The target is an FeoA family protein from Paracoccaceae.

Target sequence: MSPHFQPLALSPTGASVAVAALIGGREMQRRMTELGIVVGRELRVIRGGSAGPLVVAVGETRLALGQELSRKILVTIAP

Starting nanobody, numbered sequentially like the target: QVQLVESGGGSVQAGGSLRLSCAASGSLSDVIVFGWFRQAPGKEREGVAALIVSTGKTYYANSVKGRFTVSLDNAKNTVYLQMNSLKPEDTALYYCAAITTNSPGLSYEELFDYWGQGTQVTVSA

Structure prediction before any mutation:
């Protein structure tokens, strides 16, 4: 994979990432916004999604995201 | 329902430049990302560049960074790939592609749910 962004679902445990885009429909984008997952937000992957829900830190809040949602959040590696 | 048509491919000597165009039509409000891919003979198709429509932010494969530039002309609904300092290794069939709100959200290549038919770029030594 050559580009610097990918679905959050593919991010390994411990990765620090930034949201590049939300590719779901209006309802998904509204839900993510309410949880603080917006373009530009830095997320830390507490536990990757290879064996269950992906867990991220959004500031001081931790969220568990299923594959359906985490596949629709595009991220870059945080600087 | 998005249609993508590439043009601008051709033959050029190493060190030369080409600009590829991708005319987009259809339900363009659904497009989140435009991307360029390429496939050289005997190799897997690879991502080259991408542009996020809402922010204009661009991303590049390491092999083309600094030489290629992706851009979007919203007035013409046309995505460009400016290719400078071309090398024989850049020889490939180049595809324009789009990620829409209907994307299944899988691997990077599979995120792109609409594809053009490709335009050939040949770089001779």

All structures and binding effects are predictions from modelled interfaces, not measurements.

## Candidate 1

The prediction for Ile32Val + Ile52Leu + Leu111Arg in the binder is that binding is sharply down, so the starting design stays the reference. The original side chains pack against target Ile23, Ala20/Ala21 and Pro7/Leu74, respectively. Arginine may suit that last, nonpolar patch poorly, but no reliable pose emerges to show it.

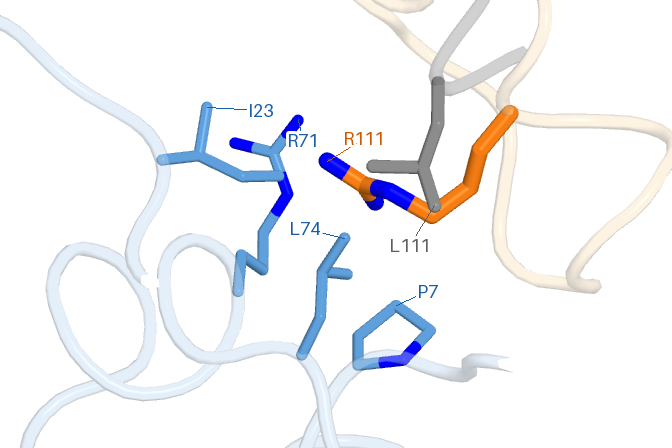
Leu111Arg near target Pro7 and Leu74, with the old side chain gray, the new one orange and target residues blue. In every panel, a dashed line is a polar contact in that particular model; the text counts only contacts that most of the models share.

## Candidate 2

The binder receives Tyr59Leu + Ile99Thr + Ser103Thr, and the predicted outcome is a steep decline. In the reference, Tyr59 lies against target His4, Phe5 and Thr76, Ile99 meets target Ile23, and Ser103 makes a backbone hydrogen bond with target Lys72. The candidate cannot be placed with confidence, leaving the cause open.

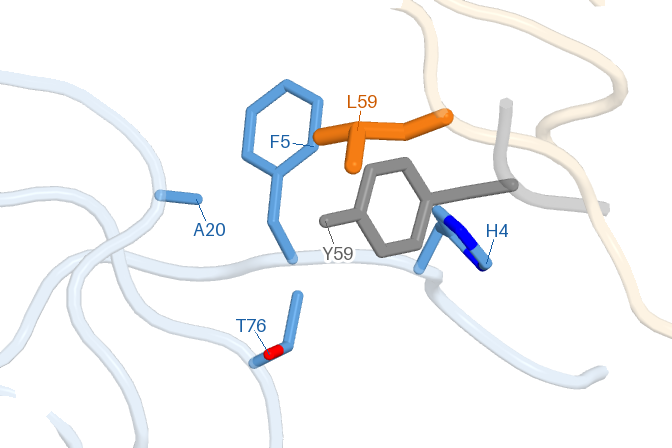
Tyr59Leu with target His4, Phe5 and Thr76.

## Candidate 3

With Ile32Val + Leu106Trp in place, predicted binding rises, and this becomes the reference. Binder Val32 still meets target Ile23. In CDR3, Leu106 packed only against target Arg71, whereas tryptophan also covers Ala9, Leu10 and Gln67. Its broad ring plausibly drives the gain by burying more surface, although neither change is tested alone.

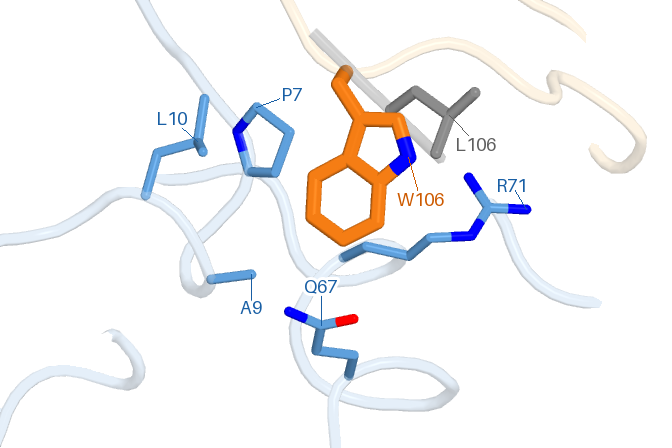
Leu106Trp with target Ala9, Leu10, Gln67 and Arg71.

## Candidate 4

For Thr101Asp + Gly105Ser + Trp106Val, the call is that modelled binding is down. Binder Asp101 and Ser105 turn marginal contacts into hydrogen bonds with the backbone of target Gly24 and Arg71, respectively. Val106, however, only grazes target Leu10. The added bonds apparently cannot make up for the lost tryptophan packing.

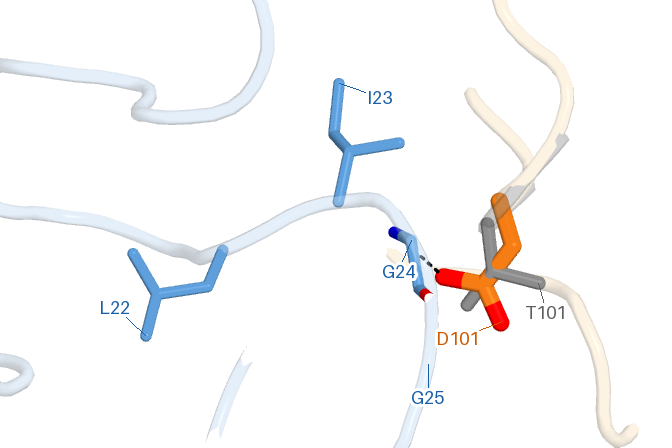
Thr101Asp with target Ile23 and Gly24.

## Candidate 5

Val32Asp + Ala50Trp + Ser103Leu is introduced, and the expected result is a large decline. The reference residues contact target Ile23, Phe5 and Arg71, respectively. Charge beside Ile23 or bulk beside Phe5 could be responsible, but the pose is too uncertain to tell.

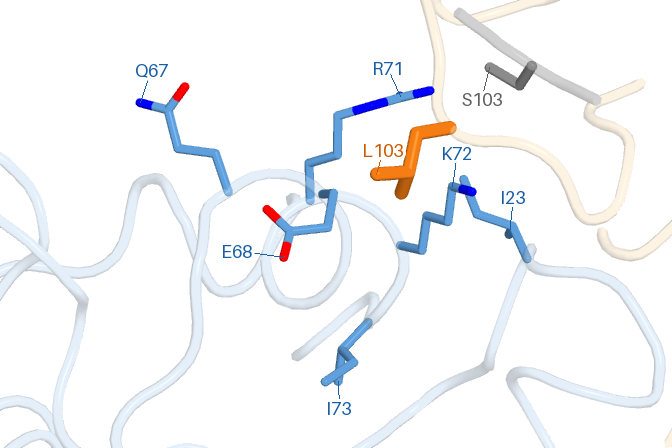
Ser103Leu near target Arg71 and Lys72, with the variant laid onto the earlier design's pose.

## Candidate 6

With Ser103Gly + Pro104Thr + Tyr108Phe, predicted binding falls. The backbone hydrogen bond at binder position 103 moves from target Arg71 to Lys72, Thr104 remains peripheral, and Phe108 keeps the packing on target Pro3 and Phe5. These contacts do not explain the loss, though replacing proline and adding glycine might loosen CDR3.

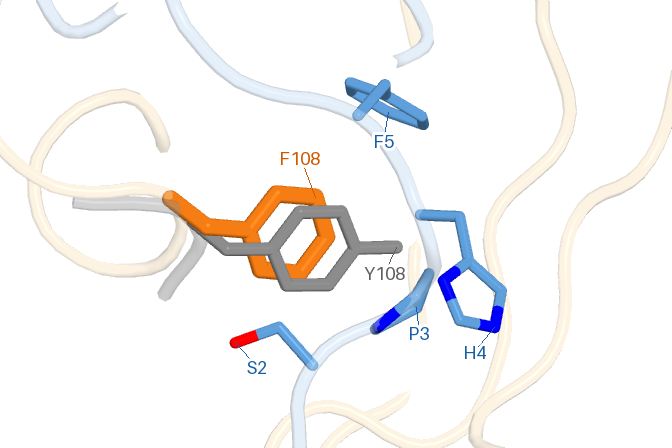
Tyr108Phe with target Pro3 and Phe5.

## Candidate 7

The forecast for Ala50Pro + Thr55Phe + Leu111Met is that binding is far down. Binder Pro50 still meets target Phe5, Phe55 settles against target Val39, and Met111 adds Phe5 to its Pro7 and Leu74 contacts. Binder Trp106 loses target Ala9, but the contacts otherwise offer little explanation. Proline may strain the strand leading into CDR2.

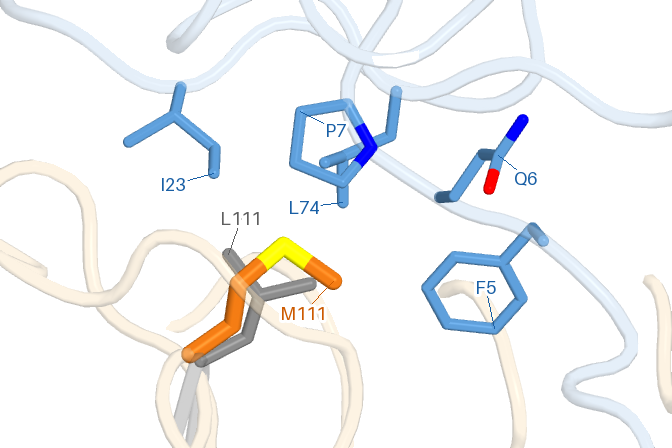
Leu111Met with target Phe5, Pro7 and Leu74.

## Candidate 8

The binder takes Val33Ile + Thr101Ile + Pro104Lys, and the predicted outcome is an improvement, making this the reference. Ile33 keeps contact with target Phe5. Where Thr101 only brushed the target, Ile101 packs against its Gly24 and forms a backbone-to-backbone hydrogen bond there. This closer fit may outweigh the repulsion expected between binder Lys104 and nearby target Arg71.

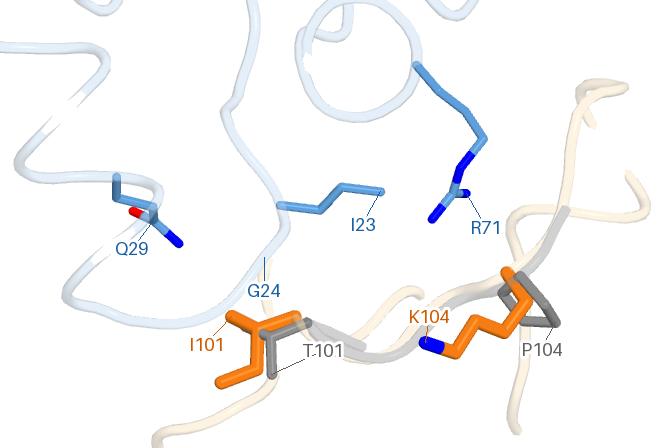
Thr101Ile and Pro104Lys with target Gly24 and Arg71.

## Candidate 9

With Ile52Phe + Trp106Asp in place, computed binding falls steeply. Binder Phe52 extends from target Ala20 to Phe5 and Ala21. Asp106 forms a salt bridge with target Arg71 but gives up the tryptophan's packing, and binder Ser103 and Gly105 lose their backbone bonds to that arginine. Charge pairing seems a poor substitute for covering this surface.

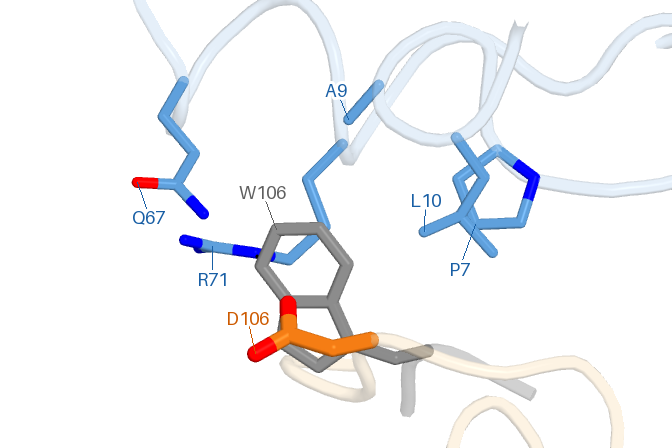
Trp106Asp with target Ala9, Leu10, Gln67 and Arg71.

## Candidate 10

For Ile33Ala + Lys104Arg, predicted binding is essentially flat, and the reference is kept. Binder Ala33 loses target Phe5, while Arg104 makes only glancing contact with target Arg71. Either both positions are tolerant, or reduced charge repulsion offsets the lost packing.

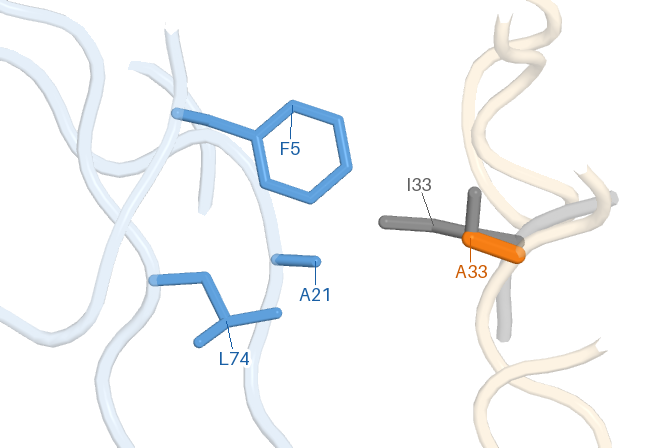
Ile33Ala with target Phe5 and Ala21.

## Candidate 11

Ile101Val + Trp106Leu + Tyr108Arg is applied, and the modelled outcome is a large decline. Binder Val101 preserves the contacts with target Gly24, but Leu106 retains only target Arg71. Arg108 leaves target Pro3, His4 and Phe5 to hydrogen-bond with Gln6. Removing two aromatic rings is the likely cost.

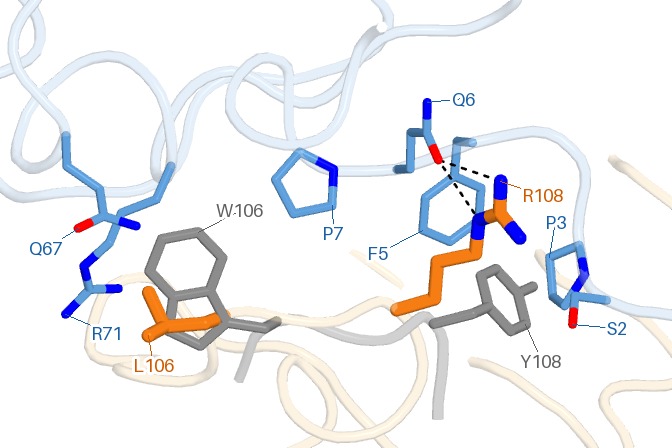
Tyr108Arg and Trp106Leu with target Pro3, Phe5, Gln6 and Arg71.

## Candidate 12

With Ile52Met + Leu111Trp, predicted binding drops sharply. Binder Met52 shifts from target Ala20 to Ala21, and Trp111 adds target Gln6, Ile23 and a hydrogen bond to the Arg71 backbone. Meanwhile, binder Ile33 and Ala50 lose target Phe5, and binder Ile101 loses its backbone bond. The larger ring may displace neighbouring parts of the interface.

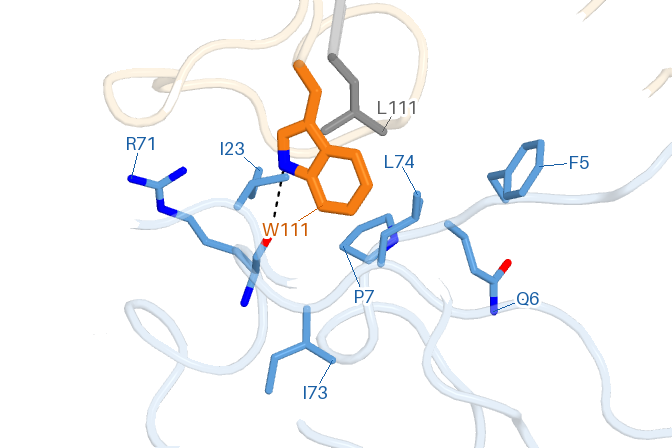
Leu111Trp with target Gln6, Pro7, Ile23, Arg71 and Leu74.

## Candidate 13

The call for Ile52Tyr + Tyr59Gly is that predicted binding is far down. Binder Tyr52 reaches target Phe5 and Ala21 as well as Ala20, but Gly59 has no side chain to cover target His4 and Thr76. The backbone bond from binder Ile101 also disappears. A ring at 52 apparently cannot replace the packing at 59.

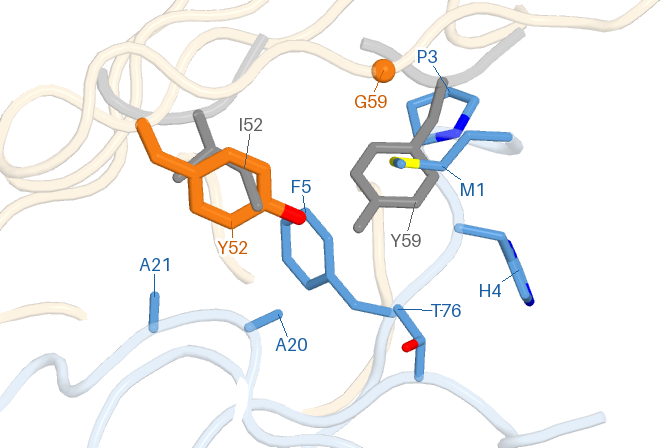
Ile52Tyr and Tyr59Gly with target His4, Phe5, Ala20 and Thr76.

## Candidate 14

The binder receives Tyr59Leu + Ile99Leu, and the expected outcome is an improvement, so this becomes the reference. Leu59 exchanges target His4 for Phe5 while keeping Thr76, and Leu99 adds target Leu74 to its Phe5 contact. Binder Lys104 gains a backbone bond to target Arg71, and binder Trp106 reaches target Pro7. Both leucines appear to fit the hydrophobic surface around Phe5, suggesting that Tyr59Leu alone does not account for candidate 2.

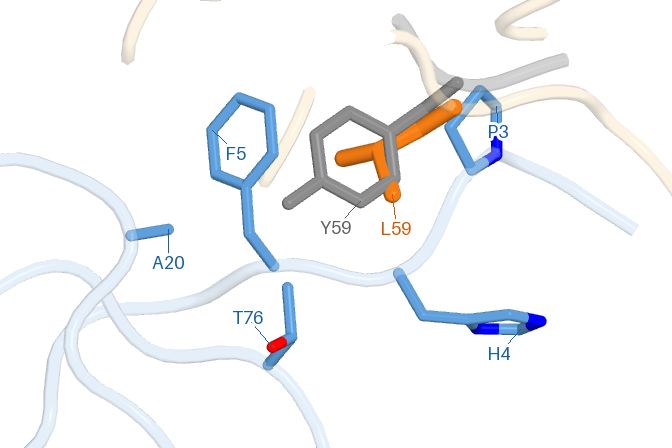
Tyr59Leu with target His4, Phe5 and Thr76.

## Candidate 15

With Ile33Met + Ser103Ala + Leu111Tyr in place, modelled binding falls steeply. Binder Met33 loses target Ala21, and Ala103 stays marginal. Tyr111 trades target Phe5 for Ile23 and a bond to the Arg71 backbone, while binder Leu99 loses target Leu74. As in candidate 12, a ring at 111 may disturb adjacent packing.

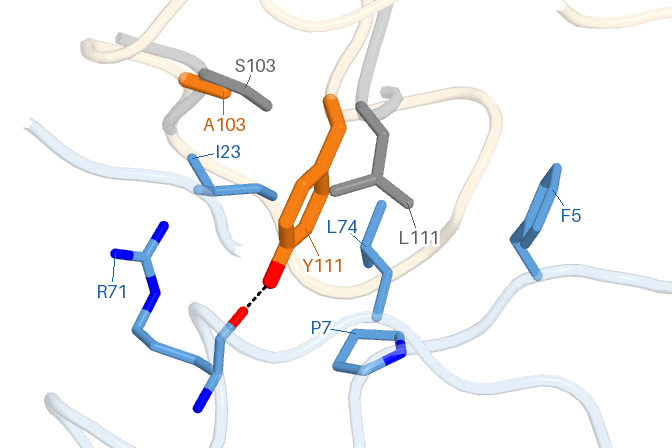
Leu111Tyr and Ser103Ala with target Phe5, Ile23, Arg71 and Leu74.

## Candidate 16

For Leu59Phe + Leu99Met + Trp106Ile, predicted binding is sharply down. Binder Phe59 keeps the same partners, Met99 swaps target Phe5 for Ile23, and Ile106 holds only target Leu10. Backbone bonds from binder positions 101, 104 and 105 vanish, consistent with tryptophan helping to seat CDR3.

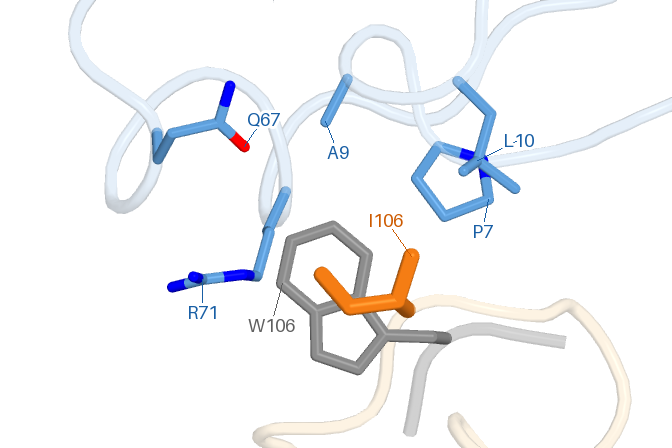
Trp106Ile with target Pro7, Ala9, Leu10, Gln67 and Arg71.

## Candidate 17

Leu59Ile + Phe112Tyr is introduced, and the predicted outcome is no appreciable change, leaving the reference in place. Binder Ile59 moves from target Phe5 and Thr76 to Pro3, while Tyr112 preserves the ring contact with Phe5. Both positions seem to accept close analogues.

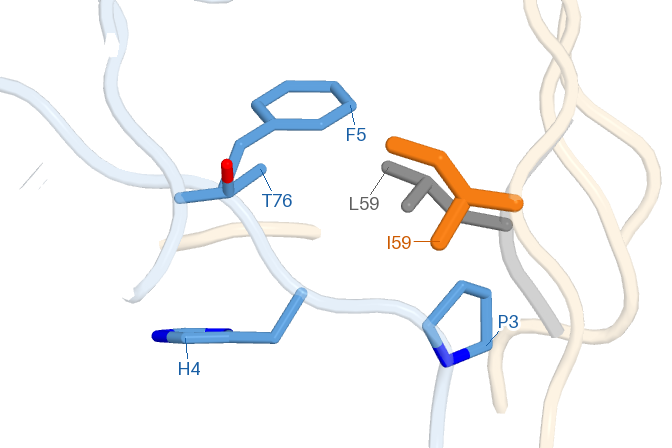
Leu59Ile with target Pro3, Phe5 and Thr76.

## Candidate 18

With Ile33Val + Ile101Met + Leu111Ala, expected binding falls a long way, and no dependable pose is found. In the reference, these positions engage target Phe5/Ala21, Gly24 and Phe5/Pro7/Leu74, respectively. Since earlier designs tolerate Val33, suspicion rests on the other changes, particularly the hydrophobic bulk removed at 111.

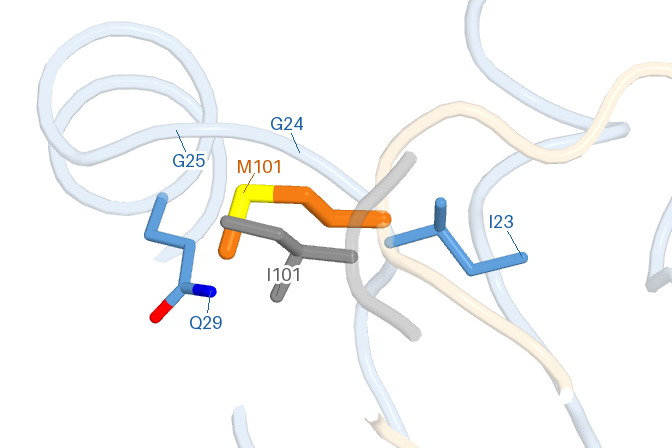
Ile101Met near target Ile23 and Gly24.

## Final design

Candidate 14 is the best overall, with a confidently modelled interface and much stronger predicted binding than the start. It carries Ile32Val + Val33Ile + Tyr59Leu + Ile99Leu + Thr101Ile + Pro104Lys + Leu106Trp.

Final sequence: QVQLVESGGGSVQAGGSLRLSCAASGSLSDVVIFGWFRQAPGKEREGVAALIVSTGKTLYANSVKGRFTVSLDNAKNTVYLQMNSLKPEDTALYYCAALTINSKGWSYEELFDYWGQGTQVTVSA

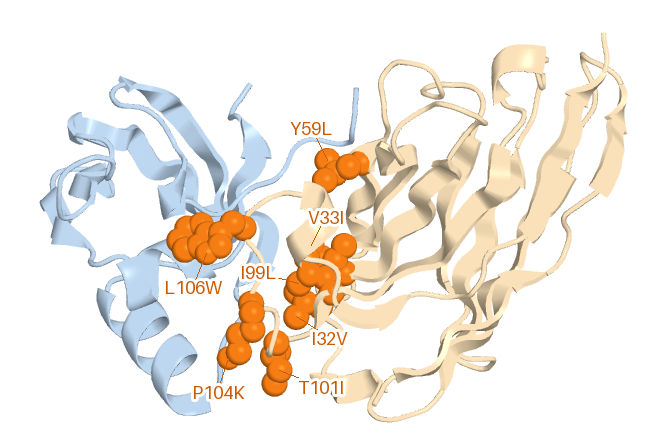
The final complex, with the target pale blue, the binder pale orange and side chains that differ from the start as orange spheres.

## What the predictions favor

The predictions favor a largely hydrophobic binder surface around target Phe5, built from aliphatic residues at 33, 59, 99 and 111 and aromatic rings at 108 and 112. Binder Trp106 spans target Pro7, Ala9, Leu10, Gln67 and Arg71. Binder Val32 and Ile52 cover target Ile23 and Ala20, while the CDR3 backbone at 101, 104 and 105 bonds to target Gly24 and Arg71.

They disfavor shrinking Trp106, even for a salt bridge, and stripping the side chain from 59 or the ring from 108. Every candidate that replaces Ala50, Ile52 or Leu111 is predicted to bind much more weakly, often despite added contacts. Because changes always come in combination, these preferences for individual positions remain inferences.